The target is the [RNA-polymerase]-subunit kinase from Oryza, or possibly one domain of it: MKPAGKPYDLCRPGTLPYTSPEQLAGNRCYGPAVDMWALGCIMGELLTGAPLFGGDMTEKELLADLTANLCDQLKELLYDVLPELSPAAREVLSGLLAFDPEKRMTAVEALEHRWFADEPKKAEFPGFA

The starting binder is this nanobody, numbered sequentially along its chain: QVQLQESGGGLVQAGGSLRLSCAASGRTRFIRAMGWFRQAPGKEREFVAAILFYDGSTKYVDSVKGRFTISRDNSKNTVYLEMNSLKPEDTAVYYCGAAYIANDYILTPEGINYWGQGTQVTVSS

Folding the sequences together gives this model.
Amino acid sequence: MKPAGKPYDLCRPGTLPYTSPEQLAGNRCYGPAVDMWALGCIMGELLTGAPLFGGDMTEKELLADLTANLCDQLKELLYDVLPELSPAAREVLSGLLAFDPEKRMTAVEALEHRWFADEPKKAEFPGFA
Amino acid sequence: QVQLQESGGGLVQAGGSLRLSCAASGRTRFIRAMGWFRQAPGKEREFVAAILFYDGSTKYVDSVKGRFTISRDNSKNTVYLEMNSLKPEDTAVYYCGAAYIANDYILTPEGINYWGQGTQVTVSS
């Protein structure tokens, strides 16, 4: 297998429902923010019972849809589809599904988020507090 | 935000066939399942059939298996119930339902987020 194929192999399209906007645009094929988007897609799928995005779309159609509509899609998801979701869970899901990878919730931010705290009476992820 | 319109009901002789249609409109992006329930006079609304949009899988109440077929068209906003070998006990108002959550809760009325107005099916002996 020749090395020239390696970057292309890392961007394989077989995971369309979990593919981030920057991957669809060809701007970034992998990395921490790409993984956090996929985590948001998995979280939404577990909450709703089906993939959030993709469906019968091509990569080009999905990119266009997310570019134009993701903000409105997230409002519908959080308030019409999942109206009983806690404010903390809404922050996590919307943070993971931020269109801009530079604004997307990081793994550190997610792990420190109050939604994951079993004991909210203690502000205790602090290993540093 | 979602409207459901049923059509195709009517009067039919036992052993006959009908095709019900349900068209969904409005904010349908996150509808994950649609299905049919029925209600005979004096009875509770009961599950008949459902289709899960992601994988196309179908579910049926035992009394209609082999006789009824649920399907969805390419528009993904319309589902059909093909009802064959109809029996007098199939007589009911048939309601289309749509759900945001694609799990076994859709087999009960409580799992349905939007309902149509219903269409009468009458099967004479």

All structures and binding effects here are computed rather than measured, and they could be mistaken.

What does p.Ala102Ile do in the binder's CDR3? It is expected to enhance affinity, and the mutant becomes the running best. Both residues hydrogen-bond to target Thr48 backbone to backbone, which needs no particular side chain. Meanwhile, binder Arg32 loses its hydrogen bond to the backbone of target Leu52, so the contacts leave the gain unexplained.

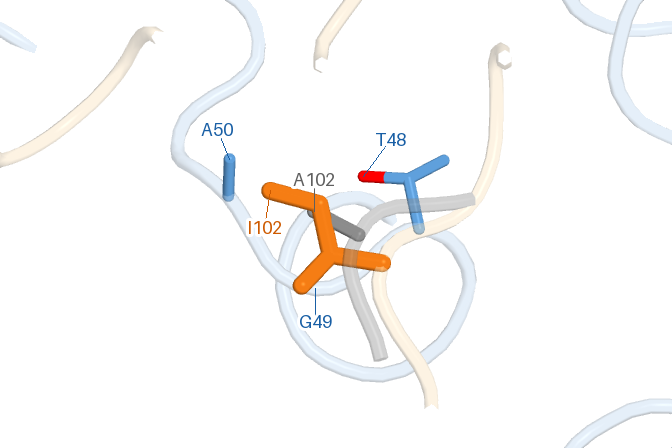
The p.Ala102Ile swap beside target Thr48, Gly49 and Ala50, with the old side chain gray, the new one orange and target residues blue. The close-ups each come from a single predicted structure, whose polar contacts are dashed; only those that persist from model to model count as bonds in the text.

How does p.Phe53Leu/p.Tyr100Gln compare? It is superior by the score, and both swaps are carried forward. Binder position 53, in CDR2, makes no stable contact with either side chain. In CDR3, Tyr100 lies against target Asp80 and Val81, while the slimmer Gln100 touches only Val81. The ring seems dispensable, but neither swap can be credited alone.

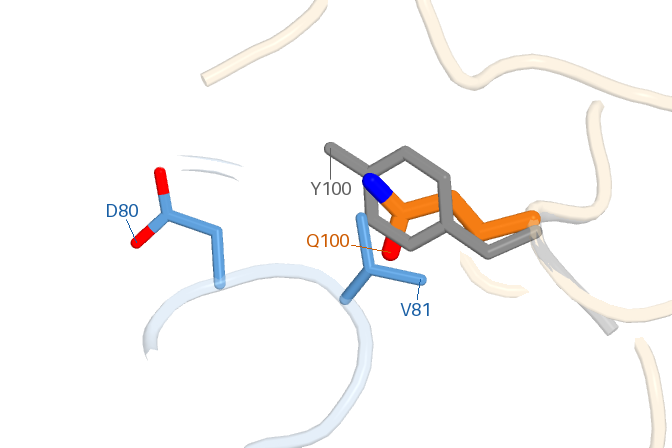
The p.Tyr100Gln swap with target Asp80 and Val81.

What happens with p.Tyr54Asp in CDR2? This mutant is predicted to be harmful and is dropped. The binder's tyrosine rests on target Pro51, whereas aspartate only grazes Ala50 and Pro51. Aromatic rings stack well on proline, and a short, charged side chain probably cannot cover this nonpolar patch.

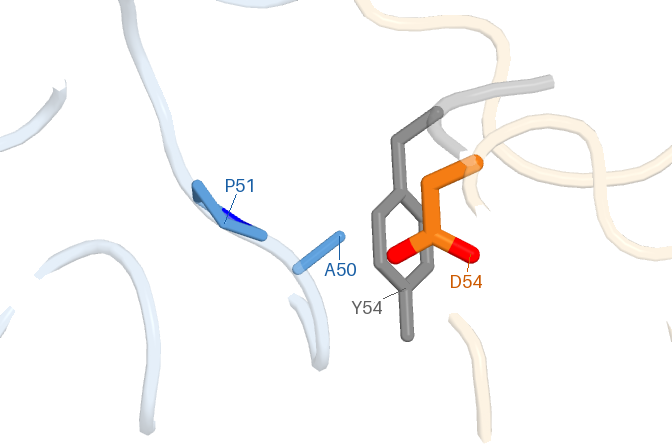
The p.Tyr54Asp swap with target Ala50 and Pro51.

And p.Arg32Asn, in CDR1? It is predicted to be helpful and joins the running best. Asparagine keeps the contact with target Ala50 but gives up arginine's hydrogen bonds to the Ala50 and Pro51 backbone. Binder Arg27 also loses its salt bridge to target Asp80. These losses do not explain a gain, though a compact, neutral residue may cost less to bury than a flexible, charged one.

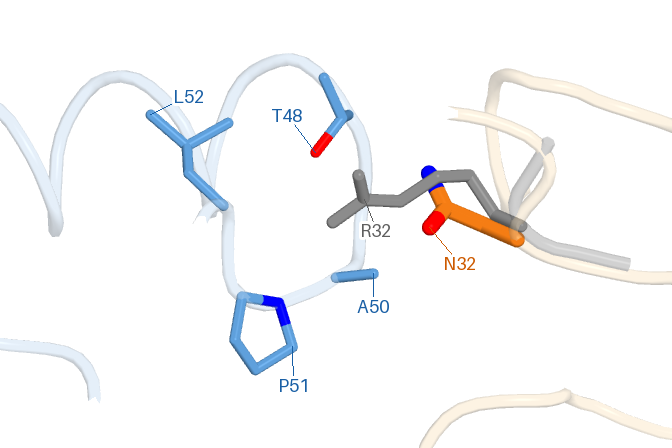
The p.Arg32Asn swap with target Thr48, Ala50, Pro51 and Leu52.

Does p.Ile112Met make a difference? It is predicted to be harmless, but with no gain the running best keeps Ile112. Neither side chain at this CDR3 position holds a contact with the target, which fits the neutral result.

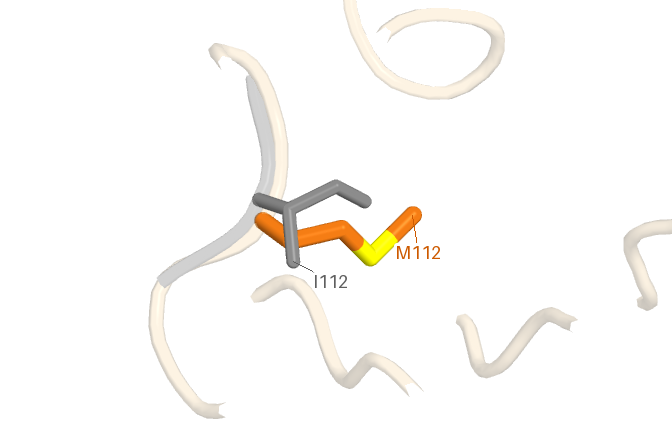
The p.Ile112Met swap, with no target residue near enough to draw.

What about p.Ile101Val, also in CDR3? Affinity is expected to stay about the same, so Ile101 remains. Valine is one carbon smaller and still sits against target Thr48. Binder Arg27 gains contact with target Glu76 and recovers its Asp80 salt bridge, without apparent benefit.

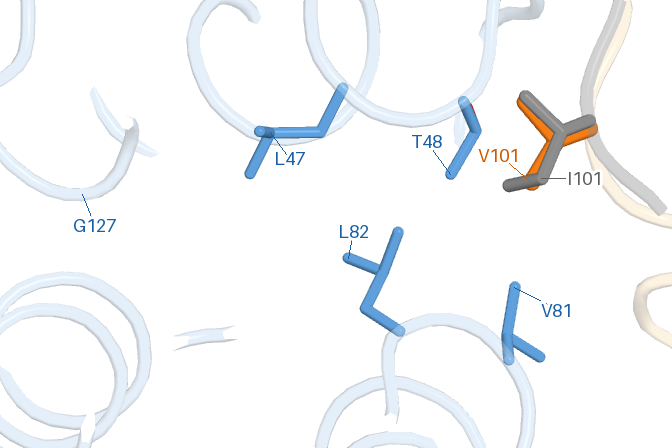
The p.Ile101Val swap with target Leu47, Thr48, Val81 and Leu82.

Where does p.Phe30Leu/p.Asn103Ser land? It is far inferior by the score and is discarded. In CDR1, Phe30 spans Gln73, Glu76, Leu77 and Val81 on a helical stretch of the target, and leucine no longer reaches Gln73. In CDR3, Asn103 merely brushes target Gly127, and serine has no lasting contact. Losing the broad aromatic ring is the likelier cause, although the swaps are not tested separately.

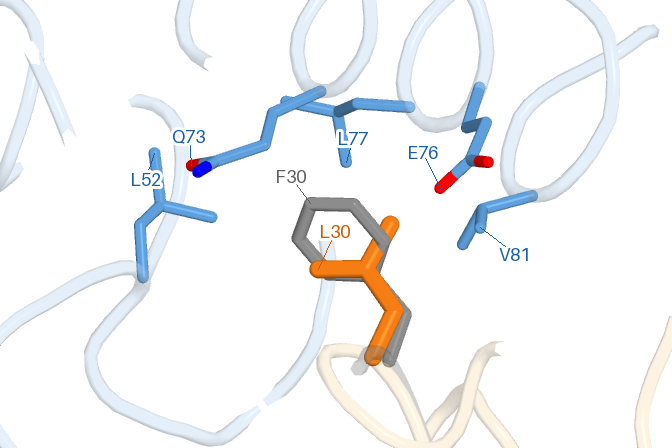
The p.Phe30Leu swap with target Gln73, Glu76, Leu77 and Val81.

How does p.Ile101Leu fare? It comes out about level by the score and is not adopted. Leucine leans on target Thr48 just as isoleucine does. Together with the valine mutant, this suggests that the exact branching of a nonpolar side chain matters little here.

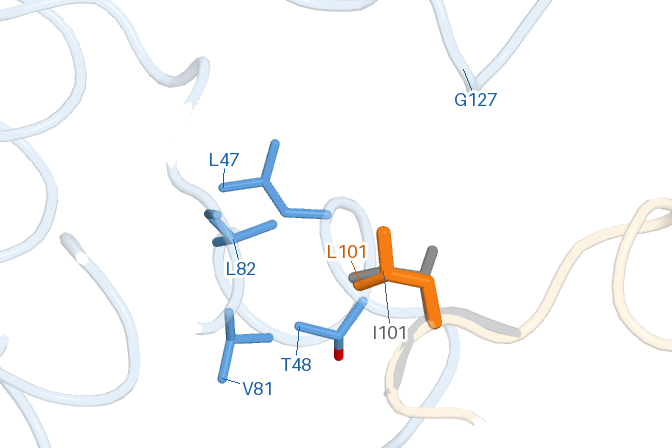
The p.Ile101Leu swap with target Leu47, Thr48, Val81 and Leu82.

What comes of p.Arg29Phe/p.Gln100Tyr? The pair is expected to reduce affinity, and the running best stands. In CDR1, Arg29 forms a salt bridge with target Asp65 and lies along Gln73. Phenylalanine keeps Gln73 and reaches the target's Phe53, but cannot pair with the acid. Tyr100 regains target Asp80, and binder Phe30 picks up target Leu52.

The added packing may not repay the lost salt bridge. However, this mutant also undoes half of an earlier favorable pair, so either swap could be responsible.

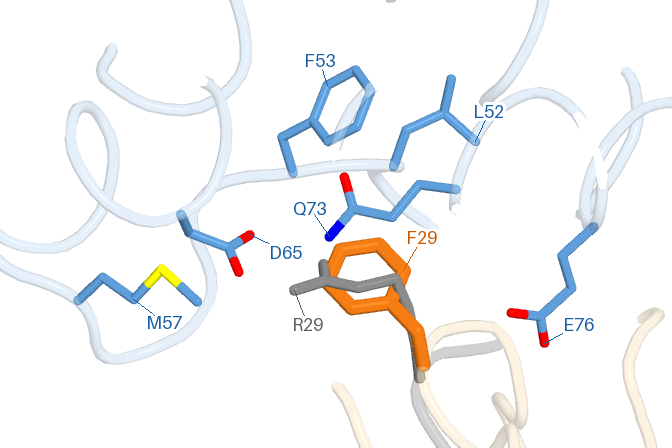
The p.Arg29Phe swap with target Phe53, Asp65 and Gln73.

What does p.Tyr54Lys bring? It is predicted to be very harmful, so Tyr54 stays. Lysine hydrogen-bonds to the backbone of target Pro51 but loses the ring's packing against Ala50 and Pro51. Since both charges fare worse here, the likely problem is the loss of a flat surface over this loop.

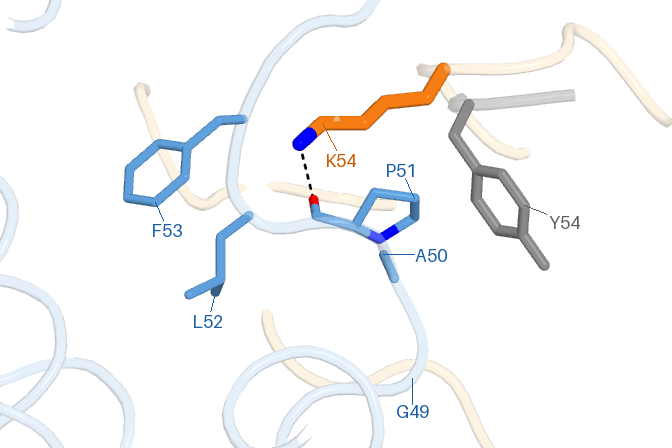
The p.Tyr54Lys swap with target Ala50, Pro51 and Leu52.

How does p.Arg27Leu/p.Ile101Val turn out? This mutant is inferior by the score and is set aside. In CDR1, Arg27 pairs with target Glu76, while leucine finds no stable partner. Binder Thr28 now touches and hydrogen-bonds to Glu76, and Phe30 reaches target Leu52, apparently without making up the difference. Val101 still meets target Thr48 and is neutral alone, which points to the loss of arginine and its salt bridge.

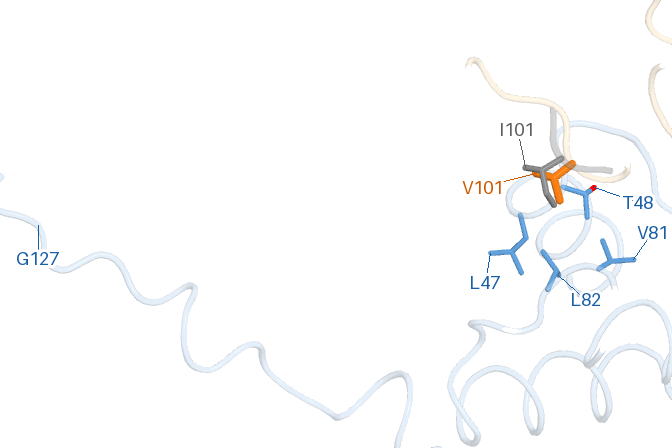
The p.Ile101Val swap from this pair, with target Leu47, Thr48, Val81 and Leu82.

What is the effect of p.Asn103Ile? Little change in affinity is expected, and the swap is not kept. Asparagine only skims target Gly127, whereas isoleucine settles against Leu47 and Thr48. Binder Arg27 also gains packing on target Glu76. A larger contact area evidently need not improve the prediction.

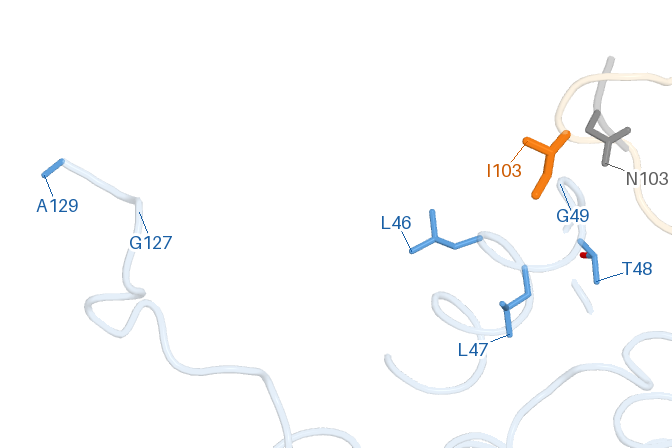
The p.Asn103Ile swap with target Leu47, Thr48 and Gly127.

And p.Asn103Leu at the same position? It is predicted to be harmless, with no advantage, so Asn103 remains. Leucine trades the faint Gly127 contact for target Thr48, Gly49 and Pro126, while binder Arg27 adds packing on Glu76 and a salt bridge to Asp80. This spot may be too exposed to reward a hydrophobic side chain.

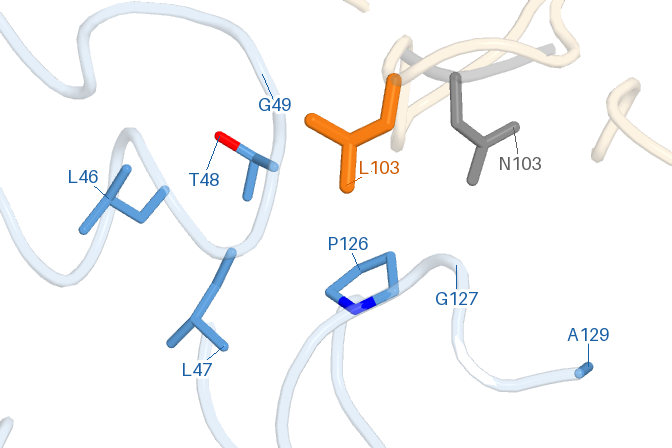
The p.Asn103Leu swap with target Thr48, Gly49 and Pro126.

What happens on reverting with p.Ile102Ala? The mutant roughly ties by the score, and Ile102 is retained. Both residues keep the backbone hydrogen bond to target Thr48 and touch Gly49, and binder Tyr54 gains target Gly55. Isoleucine's earlier advantage does not reappear in this background, suggesting that the backbone matters more than the side chain.

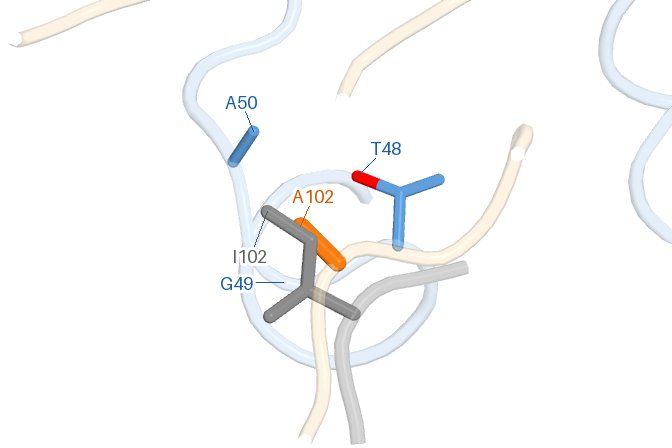
The p.Ile102Ala swap with target Thr48, Gly49 and Ala50.

How does p.Ile101Gln compare? It is expected to reduce affinity and is rejected. Glutamine leaves target Thr48, instead touching Leu82 and hydrogen-bonding to the Val81 backbone. Isoleucine, valine and leucine all keep Thr48 and perform alike, so nonpolar packing there seems worth more than the new polar bond.

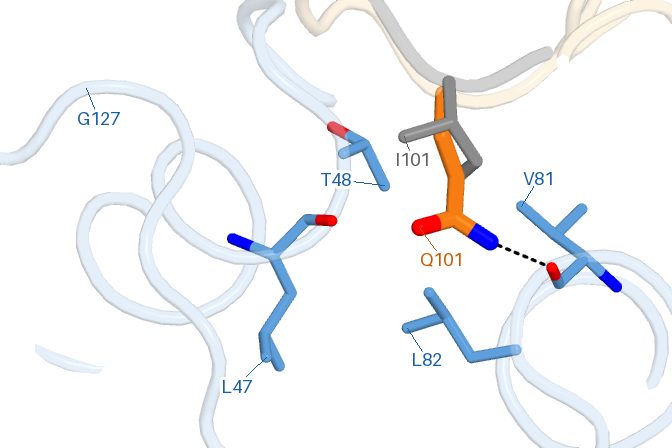
The p.Ile101Gln swap with target Thr48, Val81 and Leu82.

The best design overall carries p.Arg32Asn/p.Phe53Leu/p.Tyr100Gln/p.Ala102Ile. It is far superior to the start by the score, and its predicted interface is moderately confident.

Its sequence is: QVQLQESGGGLVQAGGSLRLSCAASGRTRFINAMGWFRQAPGKEREFVAAILLYDGSTKYVDSVKGRFTISRDNSKNTVYLEMNSLKPEDTAVYYCGAAQIINDYILTPEGINYWGQGTQVTVSS

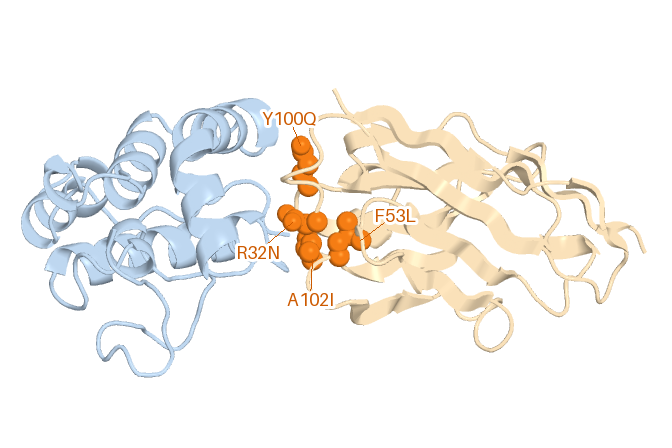
The final complex, with the target pale blue, the binder pale orange and side chains that differ from the start as orange spheres.

So what does this target want from a binder? The predictions favor an aromatic ring at binder position 54, over target Ala50 and Pro51, and probably another at 30, across Gln73, Glu76, Leu77 and Val81. Around these they favor positive charges facing the target's acids: Arg27 with Glu76 and, less certainly, Arg29 with Asp65. Framework Lys76 also pairs with target Asp56, though it is never varied.

At target Thr48, the predictions favor a branched nonpolar side chain at binder position 101, with the backbone of 102 hydrogen-bonding alongside. Asparagine is preferred to arginine at 32, while Leu53 and Gln100 are supported only as a pair. Extra hydrophobic contact at 103 earns nothing evident. The swaps to avoid are those that put a charge at 54, put glutamine at 101 or remove Arg27, and probably those that shrink Phe30, even when a new hydrogen bond appears in exchange.